# Antibody changes at the surface of a DUF4242 protein

The target is a DUF4242 domain-containing protein from Pseudomonadota, possibly a single domain of it. Its binding site combines strand residues with neighbouring loops.

Target sequence: MPTLYYVQGFRAKGRKLEPDVPQAKKTAEAAIAAAERIALTRAGVWAYSADVDVEADTYDEPKVLFSAGTLPEGLLG

Starting antibody Fv: VH: QVQLVQSGAEVKKPGASVKVSCKAFGYTFTDHNLHWVRQAPGQGLEWVGWIYPGGGVSNYAQKFQGRVTMTRDTSISTAYMELSRLRSDDTAVYYCARVHRRTTILSIWGQGTMVTVSS VL: DIQMTQSPSSVSASVGDRVTIACRASESISIQLNWYQQRPGKAPQLLIYAASNLLSGVPSRFSGSGSGTDFTLTINSLQPEDFATYYCQQFLESPFTFGGGTKLEIK

Predicted complex (target, then binder):
């Protein structure tokens, strides 16, 4: 089960948050740095790591590396 | 159990439009982005774009910008790709594919929809 | 855009052979590469994800390796059902580009 790193921003659209496409990053550090940069232009952002099993379609519990701003309800748990 | 079922084959004339559907089964439709990938006869795979079904936001490869529109109807768990101003080189099988949640890995593919553009 | 280059474009081989297919990225993509198998007339199927992780149900004769820019798919002891086209794809950044494919044909 590989560990993968992602960053995802959220844009405000009316009363809702629209997710960006998650962007893969090579390291935890790169995901955090990208999240800090993205936070400047987004309503919310998170960087996370996940141990990925593509056949497991159940609820994931990724490790939050960084978050800022407004995130959708229930995103972190 | 998780499955994507696409609409049937289409034959179109140059200049027309086509709308391909992709119905999702066995999972929460709004939790997973859908990508569209095409394959011309005898050729490789070409990424067209993606849609977030929850909000309807989409992004397209630059080559298709202005001619493709990706939409969805969440009440029937169905995504759509519409391609306008068709040319003969748009003849291809069009696939929808679902990512694993929170990643960009295309793990589940639809069966494909053949679109033939000929005069 | 990240370009993915596959080689060879085709290979002719016999049942029981060992086949190696190469995929090179134009810039480092770490391990963020998938391999797909496409049998004639069928949709692509994910075979290997994140360079080296086999899906359950994929025979152990398949293996993937590599990181950075250079990746390989290896099939040990080729079987009749393995005659198909194989594609690599990077999943680091959009557009999520594919290699040109390697068609594996029976000799």
């Amino acid at each position: 089960m590989p560990t993968l790193y992602y960053v995802q921003g959220f844009r405000a659209k009316g009363r809702k948050l629209e997710p960006d496409v998650p962007q893969a990053k090579k390291t935890a550090e790169a995901a955090i740095a990208a999240a800090e940069r993205i936070a400047l232009t987004r309503a919310g952002v998170w960087a996370y790591s996940a141990d990925v099993d593509v056949e497991a379609d159940t609820y994931d519990e990724p490790k939050v590396l960084f978050s800022a701003g407004t995130l959708p309800e229930g995103l972190l748990g | 159990q998780v499955q994507l079922v696409q609409s049937g084959a289409e034959v179109k004339k140059p200049g027309a439009s086509v709308k391909v559907s992709c119905k999702a089964f066995g999972y929460t439709f709004t939790d997973h982005n859908l990508h569209w990938v095409r394959q011309a006869p005898g050729q490789g795979l070409e990424w067209v774009g993606w849609i977030y079904p929850g909000g309807g936001v989409s992004n397209y490869a630059q080559k298709f910008q202005g001619r493709v529109t990706m939409t969805r109807d969440t009440s029937i768990s169905t995504a759509y790709m519409e391609l306008s101003r068709l040319r003969s080189d748009d003849t291809a099988v069009y696939y929808c594919a679902r990512v694993h949640r929170r990643t960009t890995i295309l793990s589940i593919w639809g069966q494909g929809t053949m679109v033939t553009v000929s005069s | 855009d990240i370009q993915m280059t596959q080689s060879p474009s085709s290979v002719s081989a016999s049942v029981g052979d060992r086949v190696t297919i190469a995929c090179r990225a134009s810039e480092s993509i770490s391990i963020q590469l998938n391999w797909y198998q496409q049998r004639p007339g069928k949709a692509p199927q994910l075979l290997i994800y994140a360079a080296s992780n086999l899906l359950s149900g994929v025979p152990s004769r398949f293996s993937g390796s590599g990181s950075g820019t250079d990746f390989t798919l290896t099939i040990n002891s080729l079987q009749p059902e393995d005659f198909a086209t194989y594609y690599c794809q990077q999943f680091l950044e959009s557009p999520f580009t594919f290699g040109g494919g390697t068609k594996l044909e029976i000799k």

Numbering is sequential along each chain, without an antibody numbering scheme. Every structure and binding effect here is computed, and none is measured. Each trial modifies the reference, the best design so far.

## Trial 1: heavy-chain p.Arg102Tyr and p.Thr103Gly

Should we worry that these CDR-H3 changes might wreck binding?

Result: No, predicted binding is about the same, so the reference stays. Tyr102 keeps arginine's contacts with target Trp46, Tyr48 and Pro62. Gly103 gives up packing against target Tyr6 and Val52, perhaps offset by new contacts around target Asp20.

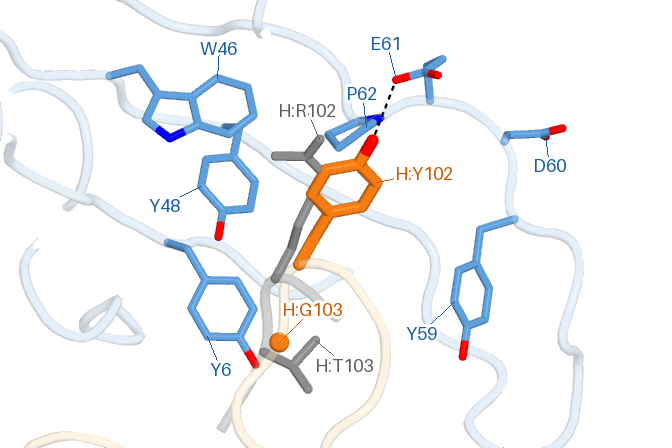
Heavy-chain p.Arg102Tyr and p.Thr103Gly appear near target Tyr6 and Tyr48, with old side chains gray, new ones orange and target residues blue. These views use one predicted model apiece and draw its polar contacts as dashes; the description keeps to bonds found in a majority of the models.

## Trial 2: heavy-chain p.Arg102Tyr, light-chain p.Ser94Tyr

Is this pair beneficial, detrimental or neutral?

Result: Beneficial, with a large predicted gain, and both changes enter the reference. Light-chain Ser94 had no stable contact, whereas the longer tyrosine reaches target Val21 and hydrogen-bonds to the Pro22 backbone. Heavy-chain Tyr102 keeps the backbone bond to target Tyr48. The new anchor plausibly helps, though neither change is tested alone.

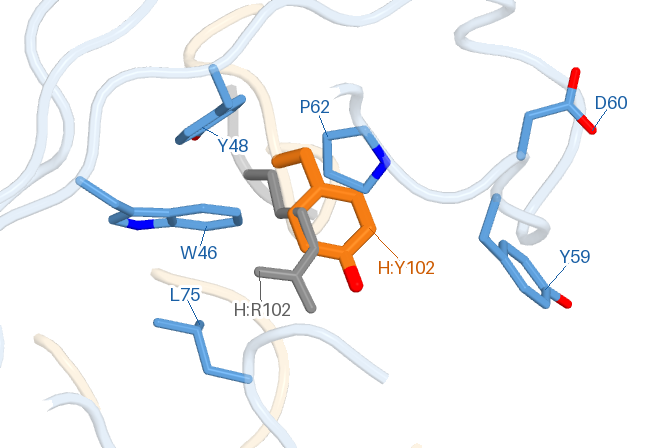
Heavy-chain p.Arg102Tyr is shown with target Trp46, Tyr48 and Pro62.

## Trial 3: heavy-chain p.Tyr102His and p.Ile105Val, light-chain p.Ser56Pro

Is this a worse binder than the reference?

Result: Yes, it is predicted to be far worse, and we discard it. Heavy-chain His102 still bonds to target Tyr48, but the shorter Val105 loses target Val54. Light-chain Pro56, lacking serine's hydroxyl and backbone NH, forfeits both hydrogen bonds to target Glu55.

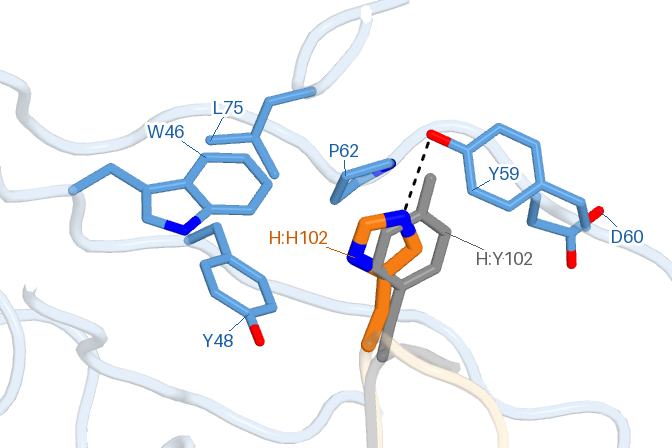
Heavy-chain p.Tyr102His is shown with target Tyr48, Tyr59 and Pro62.

## Trial 4: light-chain p.Ser30Gly

Should we fear losing this CDR-L1 side chain?

Result: No, binding is predicted to improve, and Gly30 joins the reference. Serine rested against target Lys26, which glycine only grazes, while light-chain Ser28 gains a hydrogen bond to that lysine. The extra room may permit this bond.

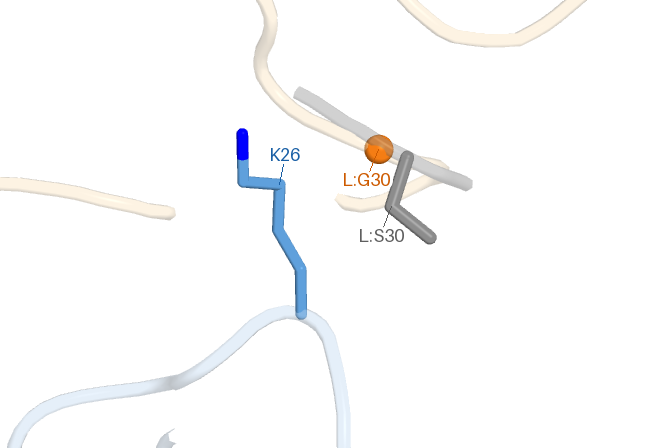
Light-chain p.Ser30Gly appears beside target Lys26.

## Trial 5: light-chain p.Gly30Ala and p.Tyr94Pro

Which label fits: beneficial, detrimental or neutral?

Result: Detrimental, with a large predicted loss, so the reference stands. Ala30 restores packing against target Lys26, but Pro94 scarcely reaches target Val21 and loses the bond to Pro22. This suggests Tyr94 matters, although alanine may share responsibility.

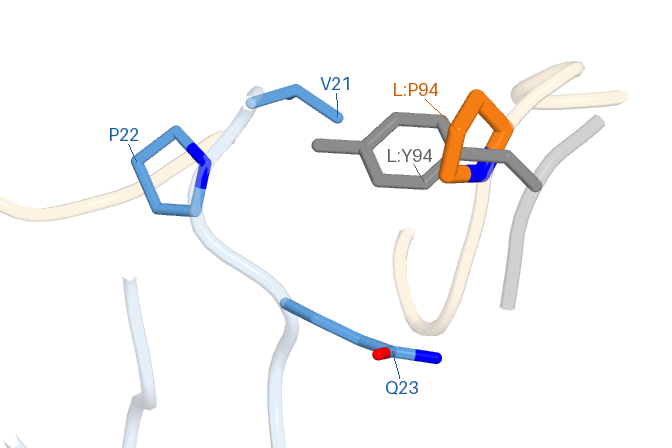
Light-chain p.Tyr94Pro appears with target Val21, Pro22 and Gln23.

## Trial 6: light-chain p.Asn53Leu

Does this variant bind less well than the reference?

Result: Yes, modelled binding worsens, so Asn53 stays. Either residue contacts target Pro2, but with leucine, light-chain Tyr49 and Ala50 lose that proline, and light-chain Ile31 moves to it from target Leu4. Leucine seems to disturb its neighbours' packing.

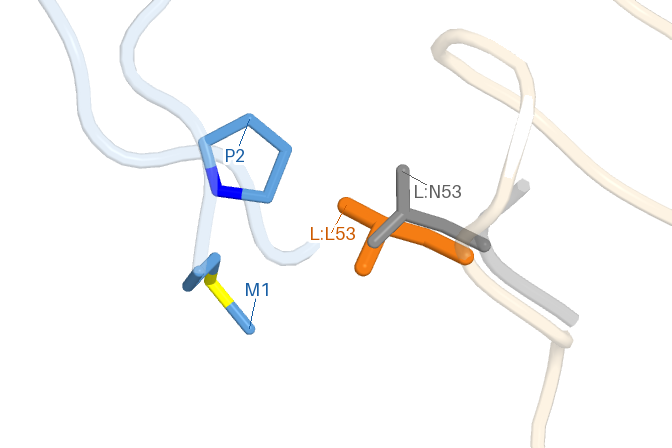
Light-chain p.Asn53Leu appears beside target Met1 and Pro2.

## Trial 7: heavy-chain p.Tyr52Leu and p.Tyr102Asn

Is replacing two aromatic rings cause for concern?

Result: Yes, binding is predicted to worsen, and neither change is kept. Leu52 still meets target Pro19. Asn102 retains the backbone bond but no longer packs against target Tyr48 and Tyr59, suggesting that the ring's broad surface is useful.

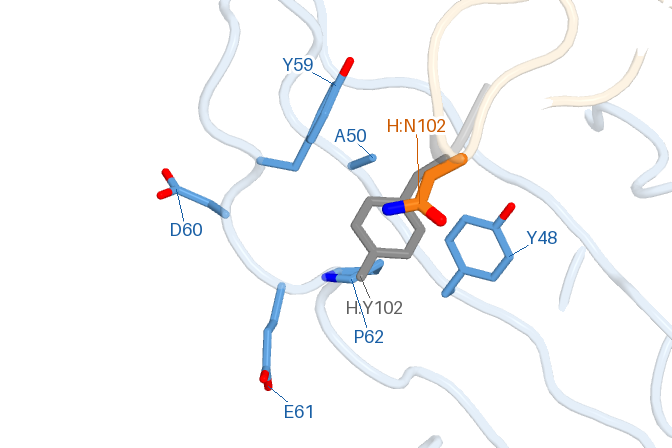
Heavy-chain p.Tyr102Asn is shown with target Tyr48, Tyr59 and Pro62.

## Trial 8: heavy-chain p.Asn59Trp and p.Ile105Thr, light-chain p.Leu92Phe

Would you call these beneficial, detrimental or neutral?

Result: Detrimental, by a wide predicted margin, and all are dropped. Heavy-chain Trp59 reaches target Glu18, while Thr105 loses target Val54. Light-chain Phe92 trades target Ala24, Lys25 and Lys26 for Gln23. The antibody shifts, perhaps to accommodate the bulk, and heavy-chain Trp50, Tyr52 and Val57 lose their packing.

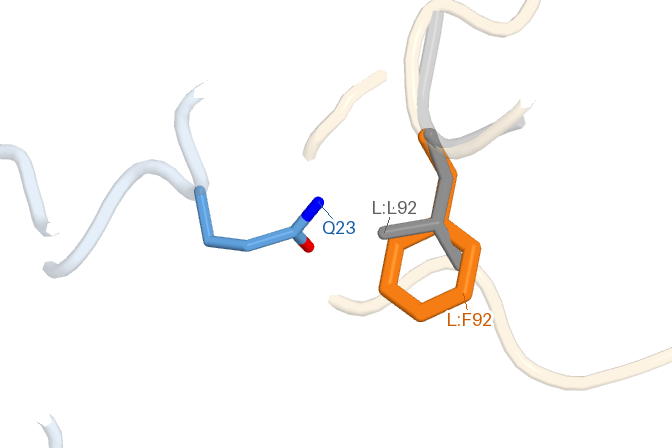
Light-chain p.Leu92Phe appears near target Gln23, with the old binder overlaid on the new pose.

## Trial 9: heavy-chain p.Tyr52Ile and p.Arg101Lys

Do these leave us with a poorer binder?

Result: No, predicted binding is similar, and the reference stays. Ile52 preserves packing against target Pro19. Lys101 loses arginine's contact with target Tyr59, possibly balanced by a new hydrogen bond from heavy-chain Tyr102 to target Glu61.

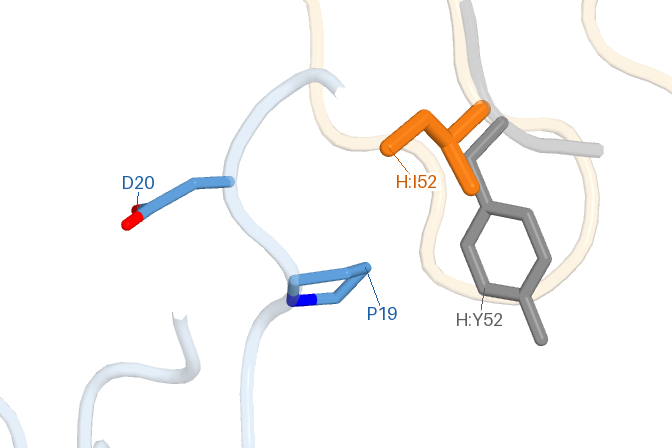
Heavy-chain p.Tyr52Ile appears beside target Pro19 and Asp20.

## Trial 10: heavy-chain p.Tyr52Ile, light-chain p.Gly30Ser and p.Gln32Leu

Might this combination wreck binding?

Result: No, it is predicted to enhance binding and becomes the reference. Heavy-chain Ile52 now contacts target Asp20 and Val21 as well as Pro19. Light-chain Leu32 settles against target Ala24, which glutamine only brushed, and Ser30 returns to target Lys26. Better nonpolar packing may outweigh giving up Gly30, but the contributions are not separated.

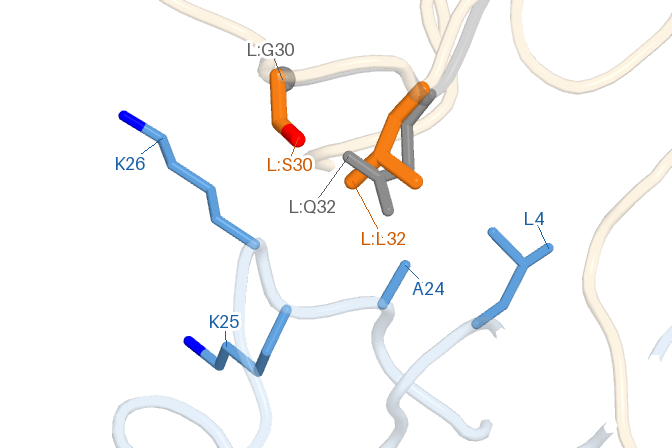
Light-chain p.Gln32Leu and p.Gly30Ser appear with target Ala24 and Lys26.

## Trial 11: heavy-chain p.Asn33Asp and p.Gly55Ile, light-chain p.Asn53Trp

Beneficial, detrimental or neutral?

Result: Neutral in the prediction, so none is kept. Heavy-chain Asp33 loses only marginal contacts, Ile55 gains target Pro19, and light-chain Trp53 covers target Met1 as well as Pro2. The contacts do not explain why no gain follows.

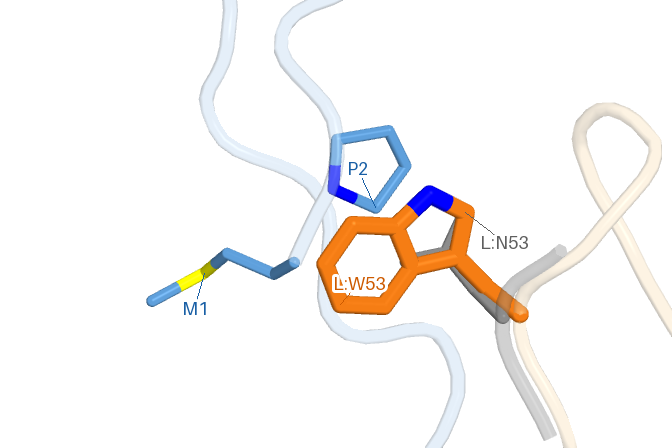
Light-chain p.Asn53Trp appears beside target Met1 and Pro2.

## Trial 12: heavy-chain p.Thr103Asn, light-chain p.Leu32Tyr

Does this pair fall short of the reference?

Result: No, computed binding is about equal, and the reference stands. Heavy-chain Asn103 keeps target Tyr6 and Val52. Light-chain Tyr32 adds packing against target Leu4 and Lys25 and hydrogen-bonds to the Tyr5 and Lys25 backbones. Those bonds may merely repay the cost of removing water from polar groups.

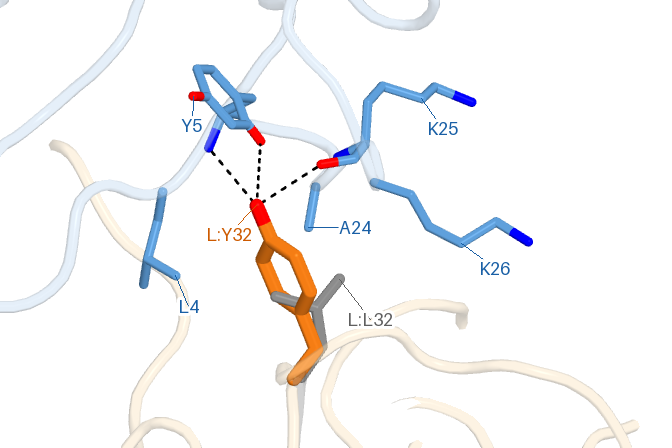
Light-chain p.Leu32Tyr appears with target Leu4, Tyr5 and Lys25.

## Trial 13: heavy-chain p.Tyr102Trp, light-chain p.Leu32Val and p.Phe91Val

Should resizing these side chains worry us?

Result: Yes, predicted binding falls sharply, and we keep the reference. Heavy-chain Trp102 and light-chain Val32 preserve their contacts, but light-chain Val91 loses target Leu4 and Ala24. Other light-chain contacts with target Pro22 and Lys26 also vanish, possibly because the missing phenyl ring supported this patch.

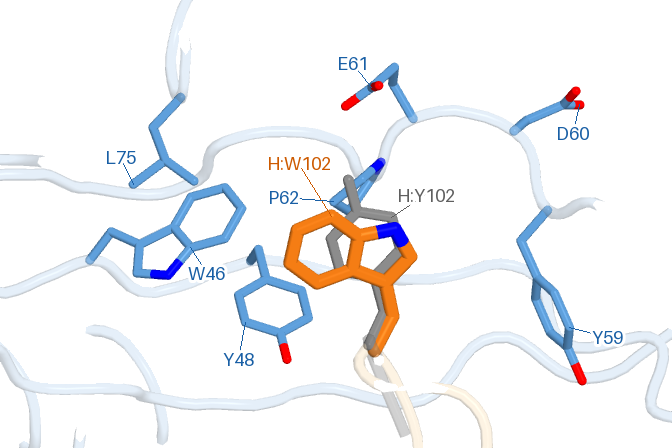
Heavy-chain p.Tyr102Trp is shown with target Tyr48, Tyr59 and Pro62.

## Trial 14: heavy-chain p.Thr103Trp and p.Thr104Asn

What is your label: beneficial, detrimental or neutral?

Result: Neutral, as modelled, and neither is carried forward. Trp103 adds target Ala50 and Asp53. Asn104 keeps a hydrogen bond to target Tyr6 but loses the backbone bond there and the packing against Pro22. Gains and losses may cancel.

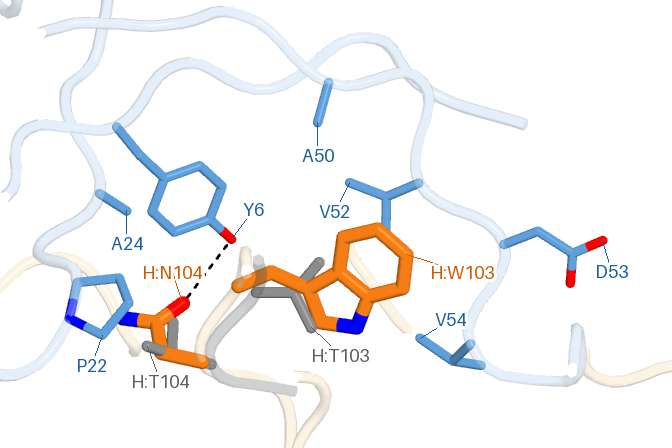
Heavy-chain p.Thr103Trp and p.Thr104Asn appear with target Tyr6, Pro22 and Val52.

## Trial 15: heavy-chain p.Val57Ala

Is the binder worse with alanine here?

Result: No, it is expected to bind about as well, and Val57 stays. Alanine only skims target Glu18, where valine packed, so that contact probably contributes little.

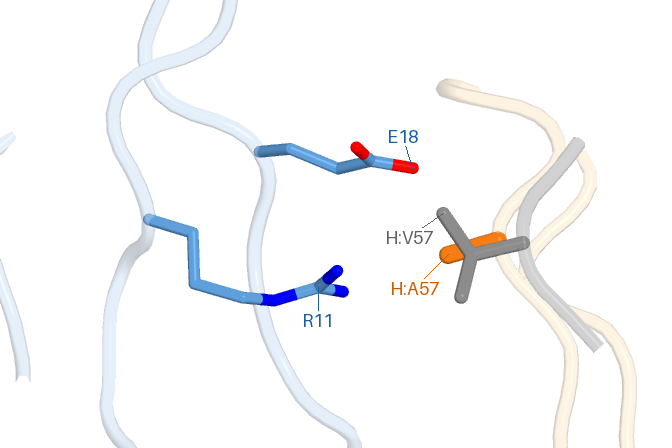
Heavy-chain p.Val57Ala appears near target Arg11 and Glu18.

## What does this target want?

The best design comes from trial 10 and is predicted to bind far better than the start. It carries heavy-chain p.Tyr52Ile and p.Arg102Tyr with light-chain p.Gln32Leu and p.Ser94Tyr.

Final sequences: VH: QVQLVQSGAEVKKPGASVKVSCKAFGYTFTDHNLHWVRQAPGQGLEWVGWIIPGGGVSNYAQKFQGRVTMTRDTSISTAYMELSRLRSDDTAVYYCARVHRYTTILSIWGQGTMVTVSS VL: DIQMTQSPSSVSASVGDRVTIACRASESISILLNWYQQRPGKAPQLLIYAASNLLSGVPSRFSGSGSGTDFTLTINSLQPEDFATYYCQQFLEYPFTFGGGTKLEIK

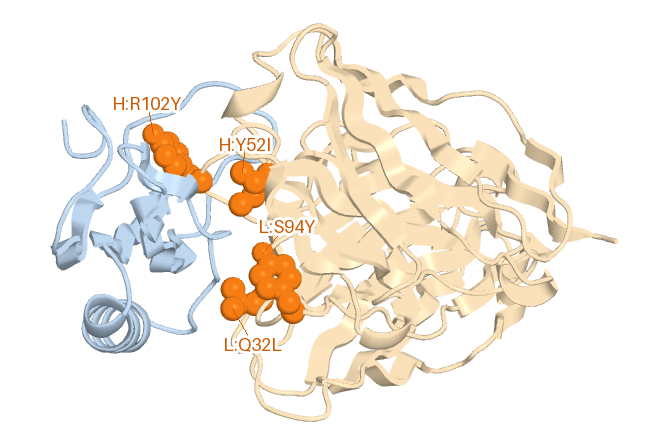
The final complex shows the target in pale blue and the binder in pale orange, with side chains differing from the start as orange spheres.

Since most changes come in groups, individual preferences are largely inferred. On the light-chain side, the predictions favor aromatic Tyr94 against target Val21 and Pro22, and nonpolar Phe91, Leu92 and Leu32 around target Leu4, Ala24 and Lys26. They also favor hydrogen-bonding Ser56 beside target Glu55.

On the heavy-chain side, they favor a broad side chain at 102 against target Tyr48 and Pro62, a hydrophobic one at 52 against target Pro19, and Ile105 against target Val54. The salt bridge from heavy-chain Arg98 to target Asp57 persists but is untested.

The predictions disfavor light-chain Leu53, and combinations that put proline at light-chain 56 or 94, shrink light-chain Phe91 or heavy-chain Ile105, or add bulk at both heavy-chain 59 and light-chain 92. They favor preserving these anchors over simply adding contacts.